# Side-chain replacements in a minibinder for a phosphotyrosine protein phosphatase I domain

The target is a phosphotyrosine protein phosphatase I domain-containing protein from Candidatus Uhrbacteria bacterium.

Target sequence: MGMKILTMCAFGKNRSRYLAEYLEKKGYDTDFAGVCQDHDEVQEKIDVADVIIAVHPDIKEQLQLWYDVKQKMIIGLNVEDRPEVVLPEGKTLDGEAWGDFQEKEVYPKLIKDIEERLK

Starting binder: QITRKDIEEFFEKYKGMPEDQADFRIADFVHEHYGMSPKNPQLIYLMAKARENGSEEDLEEVLEYIREYQ

Predicted complex (target, then binder):
Amino acid sequence: MGMKILTMCAFGKNRSRYLAEYLEKKGYDTDFAGVCQDHDEVQEKIDVADVIIAVHPDIKEQLQLWYDVKQKMIIGLNVEDRPEVVLPEGKTLDGEAWGDFQEKEVYPKLIKDIEERLK
Amino acid sequence: QITRKDIEEFFEKYKGMPEDQADFRIADFVHEHYGMSPKNPQLIYLMAKARENGSEEDLEEVLEYIREYQ
């Protein structure tokens, strides 16, 4: 019976989704969520997970503050995608350009971080 | 306490901002008013849903949840 991995980011739309899809392609049993999604639904995903991967230290902290994680293993990565941190001051990107930025600048860091943790 | 007017002004201020980026602004807005309350993640979720859908029903759900902070 395979280990269930839950990847977590802030909103469950970008970093955690991408990482879960990546790990699924490598043969892992995965799901994803955001700490700022429906609380009961997120708690259910936490409850069935064996390992949680938090994409950023803030996410790891928020998980432990806001949810019942019941001593589950939480692997912490360090991948930022907040616009005011990763973009030039005052800049925003539309959906397509934002998606391209994620593909080029954010997701490769997720893969690098998780591969280092898997070693 | 966040009011209906506060939310409407917030939505207008960031009208047109891409969803993913607006989500971070919503989180900042909630944290600015309530710090690190354990009720914040659900409020952030409900506000994001109300902004995305643009419906009165979702906005009322936000306001009802805020009243429960009391």

Every structure and outcome here comes from a prediction model, and no binding was measured.

## What follows from E to L at position 19, D to E at 23 and Q to E at 42?

This candidate is far inferior to the starting design by the score. Originally, binder E19 and D23 form salt bridges with target K13, and binder Q42 hydrogen-bonds to target D38. Leucine cannot pair with lysine, and glutamate may repel D38, but the candidate has no reliable placement to test either explanation.

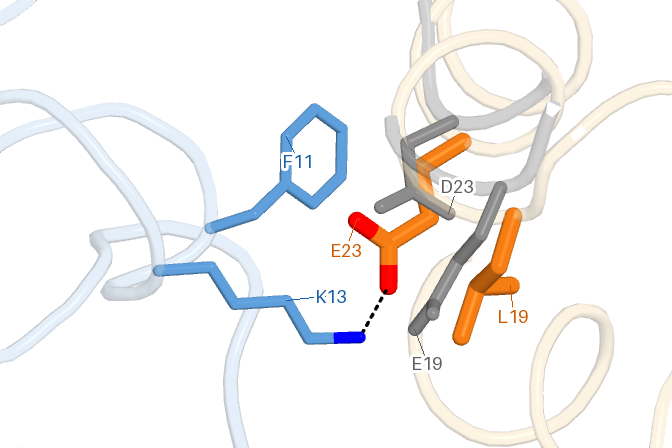
Binder positions 19 (E to L) and 23 (D to E) near target F11 and K13, with old side chains gray, new ones orange and target residues blue. The close-ups each come from a single predicted structure, whose polar contacts are dashed; a bond that most other predictions lack is treated as absent in the text.

## What about E to L at position 19, F to I at 24 and Y to N at 45?

The trio is predicted to destabilize the complex greatly, and the model cannot settle on a binding mode. In the baseline, binder F24 lies against target F11 and D81 through P83, and binder Y45 against target Q37 and D38. Losing both rings and a salt bridge probably strips away too much interface.

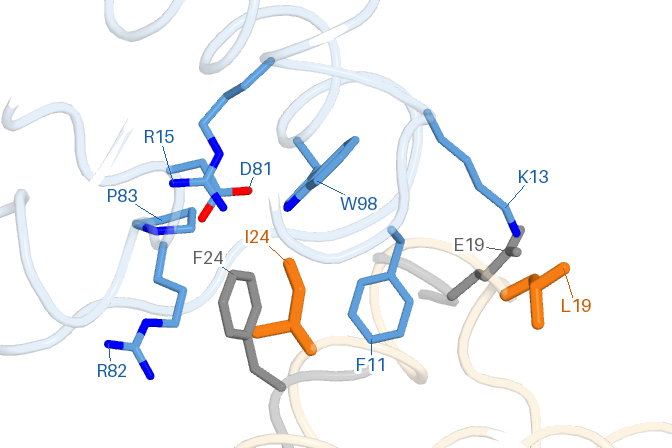
F to I at binder position 24 and E to L at 19, with target F11, K13 and D81 through P83.

## What does F to Y at position 24 do?

It is predicted to stabilize the complex, and becomes the baseline. On the binder's second helix, tyrosine keeps the ring's packing and adds hydrogen bonds to target R15 and D81, while binder A27 now meets target F11. The hydroxyl apparently suits the polar groups beside this ring.

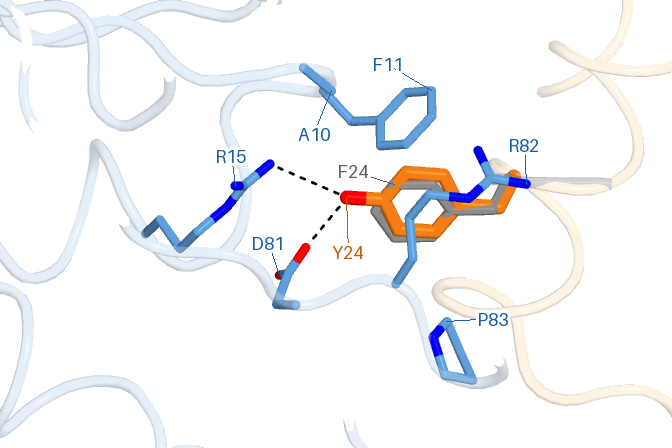
F to Y at binder position 24, among target F11, R15 and D81 through P83.

## How do P to E at position 18, Q to E at 21 and I to Y at 44 fare?

By the score, they are far inferior to the baseline. Binder P18 had rested on target D94 and G95, binder Q21 had hydrogen-bonded to target L93's backbone, and binder I44 had touched target C36. Added charge near D94 or bulk near C36 could be responsible, but the new arrangement is too uncertain to say.

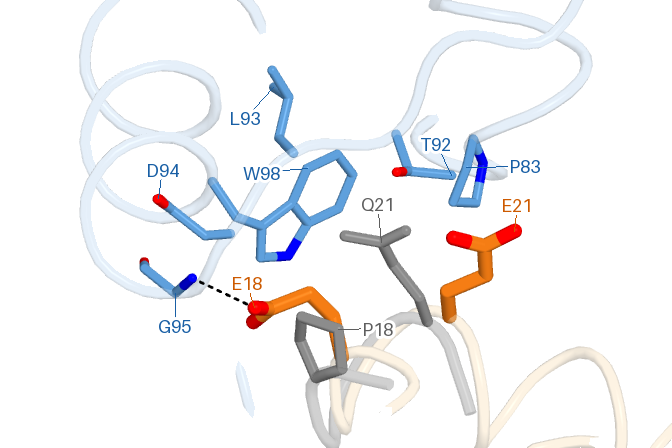
P to E at binder position 18 and Q to E at 21, beside target P83 and T92 through G95.

## What comes of A to L at position 27, H to N at 33 and K to A at 39?

The candidate is superior by the score, and all three replacements carry forward. Binder position 27 still contacts target F11, now with a larger hydrophobic side chain that plausibly covers the ring better. Positions 33 and 39 have no lasting target contact before or after, and binder P41 loses target C36. No replacement can be credited individually.

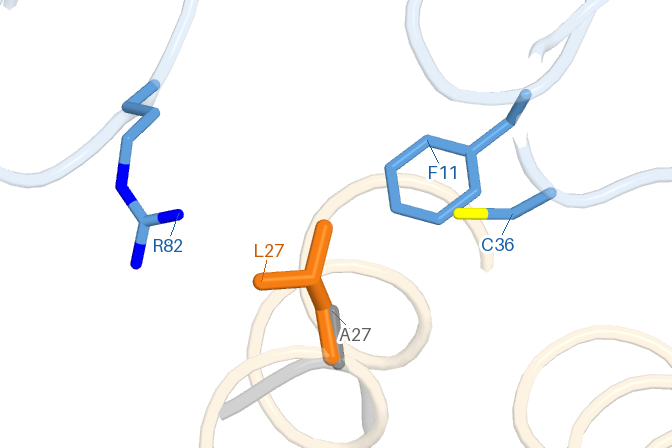
A to L at binder position 27, near target F11, C36 and R82.

## What happens with M to F at position 36?

The complex is predicted to be destabilized. Methionine in this binder loop packs against target W66, whereas phenylalanine only grazes it. A rigid ring may fit here less easily than a flexible chain.

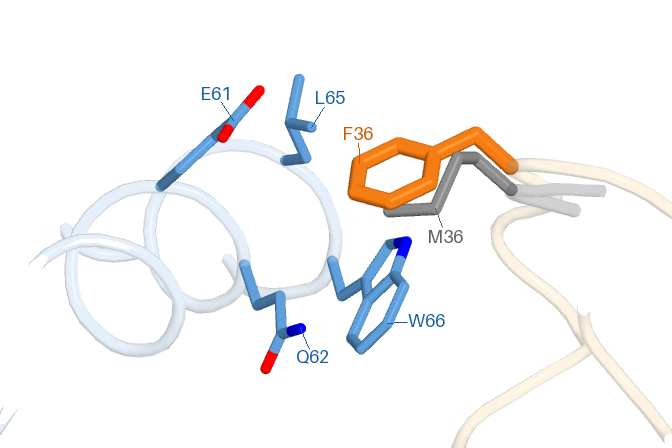
M to F at binder position 36, near target L65 and W66.

## And D to L at position 20, S to V at 37 and Y to H at 45?

This combination is inferior by the score. Binder L20 packs against target F11 and W98 but forfeits aspartate's hydrogen bonds to N14 and W98. Binder V37 loses a backbone hydrogen bond to target W66, while binder H45 keeps tyrosine's partners. The new nonpolar contact seems not to repay the lost bonds.

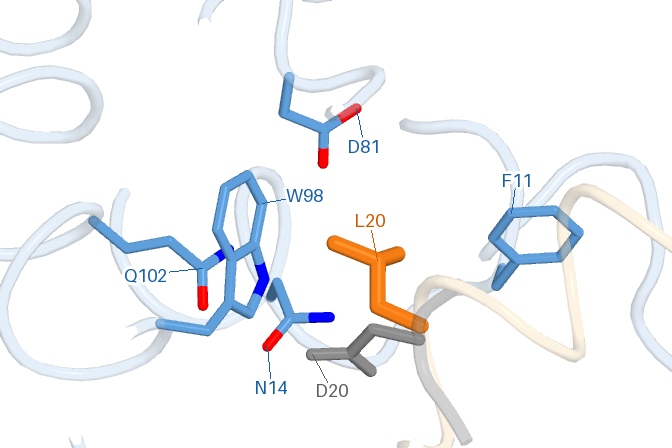
D to L at binder position 20, with target F11, N14 and W98.

## What is the effect of G to E at position 35?

It is predicted to destabilize the complex, although neither residue steadily touches the target. Elsewhere, binder D20 loses its bond to target W98, binder Q21 leaves target P83, and binder P41 regains target C36. Glycine may allow a loop shape that positions the helices, though the contacts do not establish this.

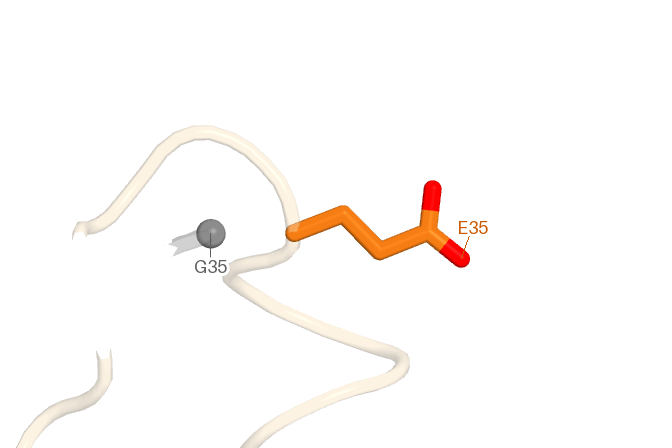
G to E at binder position 35, with no target residue close enough to draw.

## Where do Y to V at position 24, D to F at 28 and I to M at 44 lead?

They give a far inferior candidate by the score, with no dependable docking. Valine lacks binder Y24's ring and hydroxyl, and phenylalanine cannot reproduce binder D28's salt bridge with target R82. Both losses plausibly matter, and the effect of methionine near target C36 cannot be separated from them.

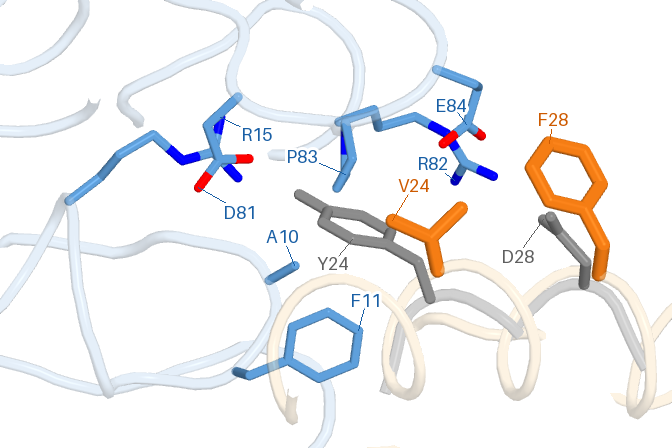
Y to V at binder position 24 and D to F at 28, laid onto the baseline pose near target F11, R15 and D81 through E84.

## What does Y to F at position 24 show?

This reversal is predicted to destabilize the complex strongly. The binder's ring still meets target F11, R82 and P83, but loses its packing with D81 and its hydrogen bonds to R15 and D81. Since only the hydroxyl is removed, this points to those bonds as a major anchor.

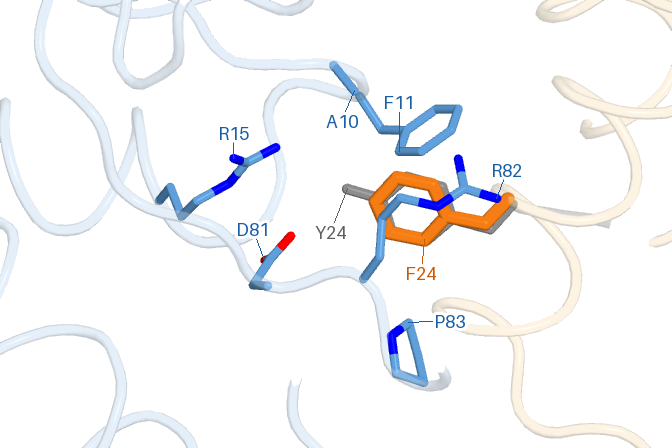
Y to F at binder position 24, among target F11, R15 and D81 through P83.

## How about D to T at position 20, Y to F at 24 and P to G at 41?

The score rates this candidate far inferior. Binder T20 bonds to target W98 but no longer N14, F24 again lacks the hydroxyl's bonds, and both G41 and M36 give up packing on target W66. Phenylalanine alone is already very costly, so little can be inferred about the others.

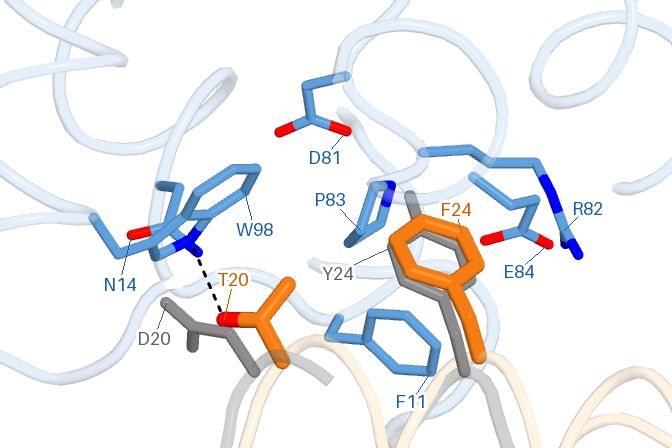
Y to F at binder position 24 and D to T at 20, with target F11, N14, D81 and W98.

## What changes with R to E at position 25?

Predicted stability is about the same, and the baseline stays. Binder R25 pairs with target E84 but sits near the positive R82. Glutamate removes both interactions and puts like charge near E84. With opposite target charges so close together, neither sign appears to have an advantage.

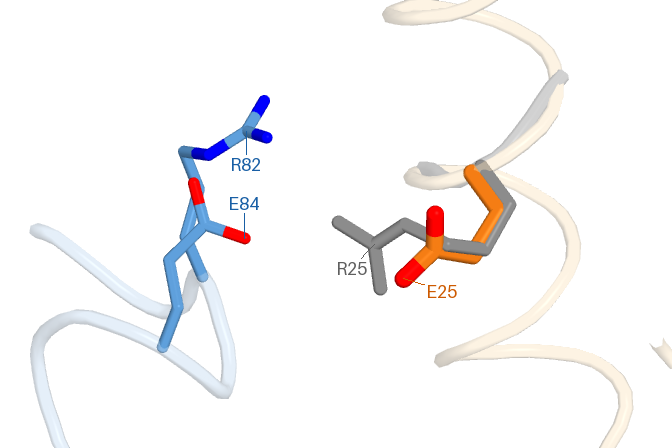
R to E at binder position 25, beside target R82 and E84.

## What about D to E at position 28?

It is predicted to destabilize the complex severely. The binder loses its salt bridge to target R82 while remaining near the negative E84, and binder R25 loses its own bridge to E84. The extra methylene probably misplaces the charge.

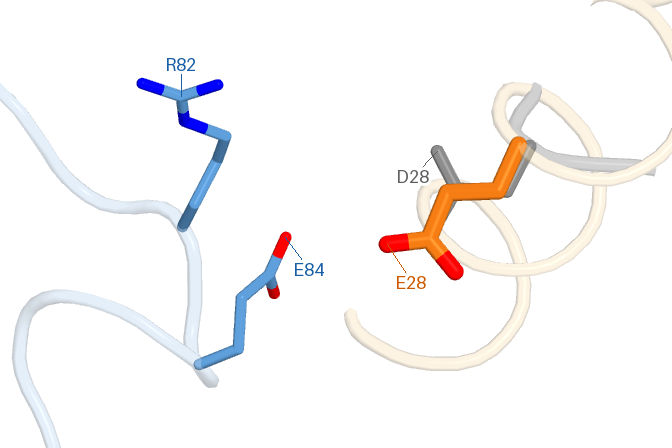
D to E at binder position 28, beside target R82 and E84.

## How do D to H at position 20, P to L at 41 and Q to Y at 42 compare?

Together they are far inferior by the score. Binder L41 adds packing on target V35 and C36, but H20 loses the bond to target N14, Y42 loses the bond to target H39's backbone, and Y24 slips off target P83. The bulkier side chains may displace the binder from its polar partners.

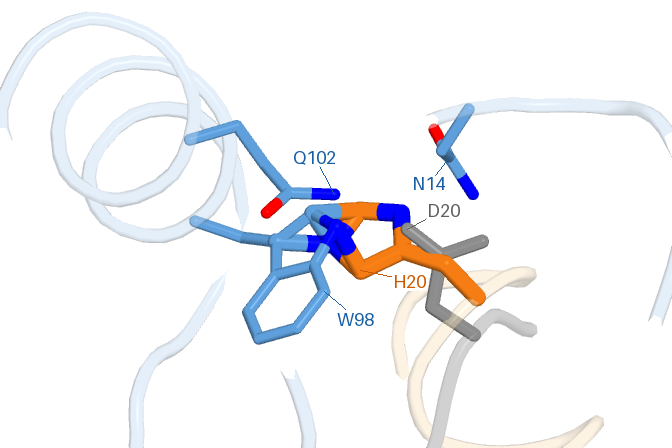
D to H at binder position 20, near target N14, W98 and Q102.

## What results from Q to E at position 21, M to N at 36 and P to G at 41?

They are predicted to stabilize the complex, and join the baseline. Binder E21 loses the bond to target L93's backbone, N36 shifts from target W66 to L65, and G41 merely brushes W66. These lighter contacts do not explain the gain. E21 and G41 each appear in earlier, far inferior candidates, a reminder that a group's outcome says little about each member.

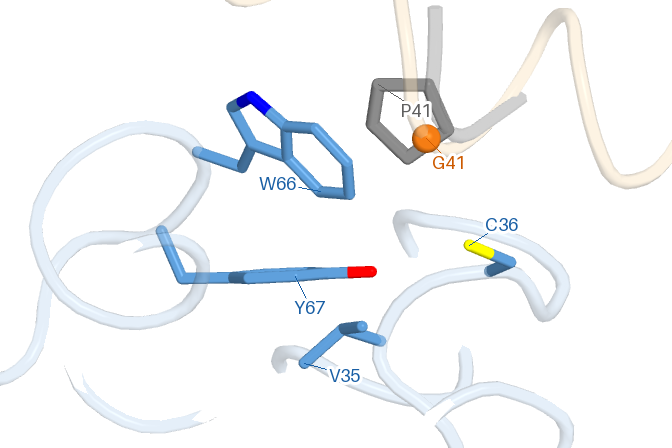
P to G at binder position 41, near target V35, C36 and W66.

## What do M to K at position 17, P to K at 38 and N to Q at 40 do?

The candidate is inferior by the score. Binder position 17 stays clear of the target, 38 still skims target L65 and W66, and 40 still packs against W66. The contacts offer no explanation, though losing proline might loosen the binder's loop.

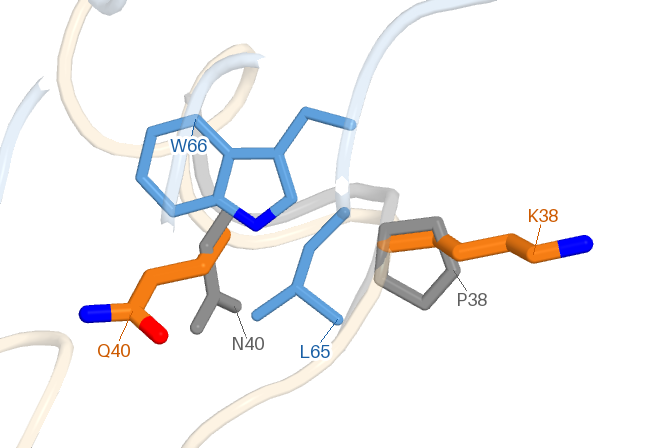
P to K at binder position 38 and N to Q at 40, beside target L65 and W66.

## Which design comes out best, and what does this target want?

The best design, far superior to the start by the score, carries F to Y at position 24, A to L at 27, H to N at 33, K to A at 39, Q to E at 21, M to N at 36 and P to G at 41.

Final binder: QITRKDIEEFFEKYKGMPEDEADYRILDFVHENYGNSPANGQLIYLMAKARENGSEEDLEEVLEYIREYQ

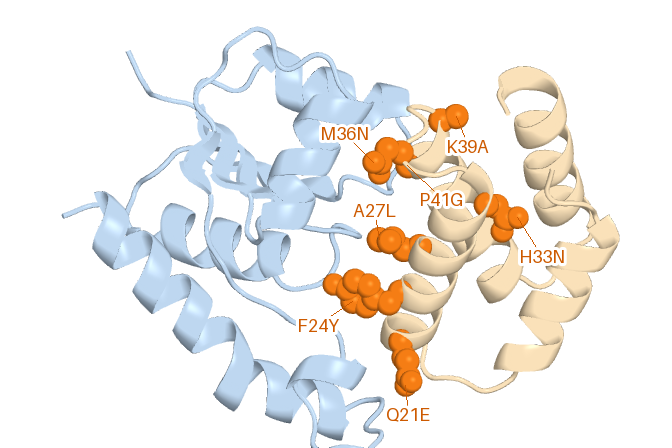
The final complex, with the target pale blue, the binder pale orange and side chains that differ from the start as orange spheres.

The predictions most clearly favor two binder residues: tyrosine at 24, packing on target F11 and bonding to R15 and D81, and a short aspartate at 28, pairing with target R82. Binder position 25 tolerates either arginine or glutamate.

With evidence only from combined replacements, they also favor acidic binder residues at 19 and 23 for target K13, aspartate at 20 for target N14 and W98, and hydrophobic leucine at 27 for target F11. In the second patch, binder N36, S37 and N40 meet target L65 and W66, while binder Q42, I44 and Y45 supply hydrogen bonds and packing along target C36 through H39.

The predictions argue against removing the hydroxyl at binder position 24, lengthening the acid at 28, placing glutamate at 35 or phenylalanine at 36, and trading established hydrogen bonds for bulk.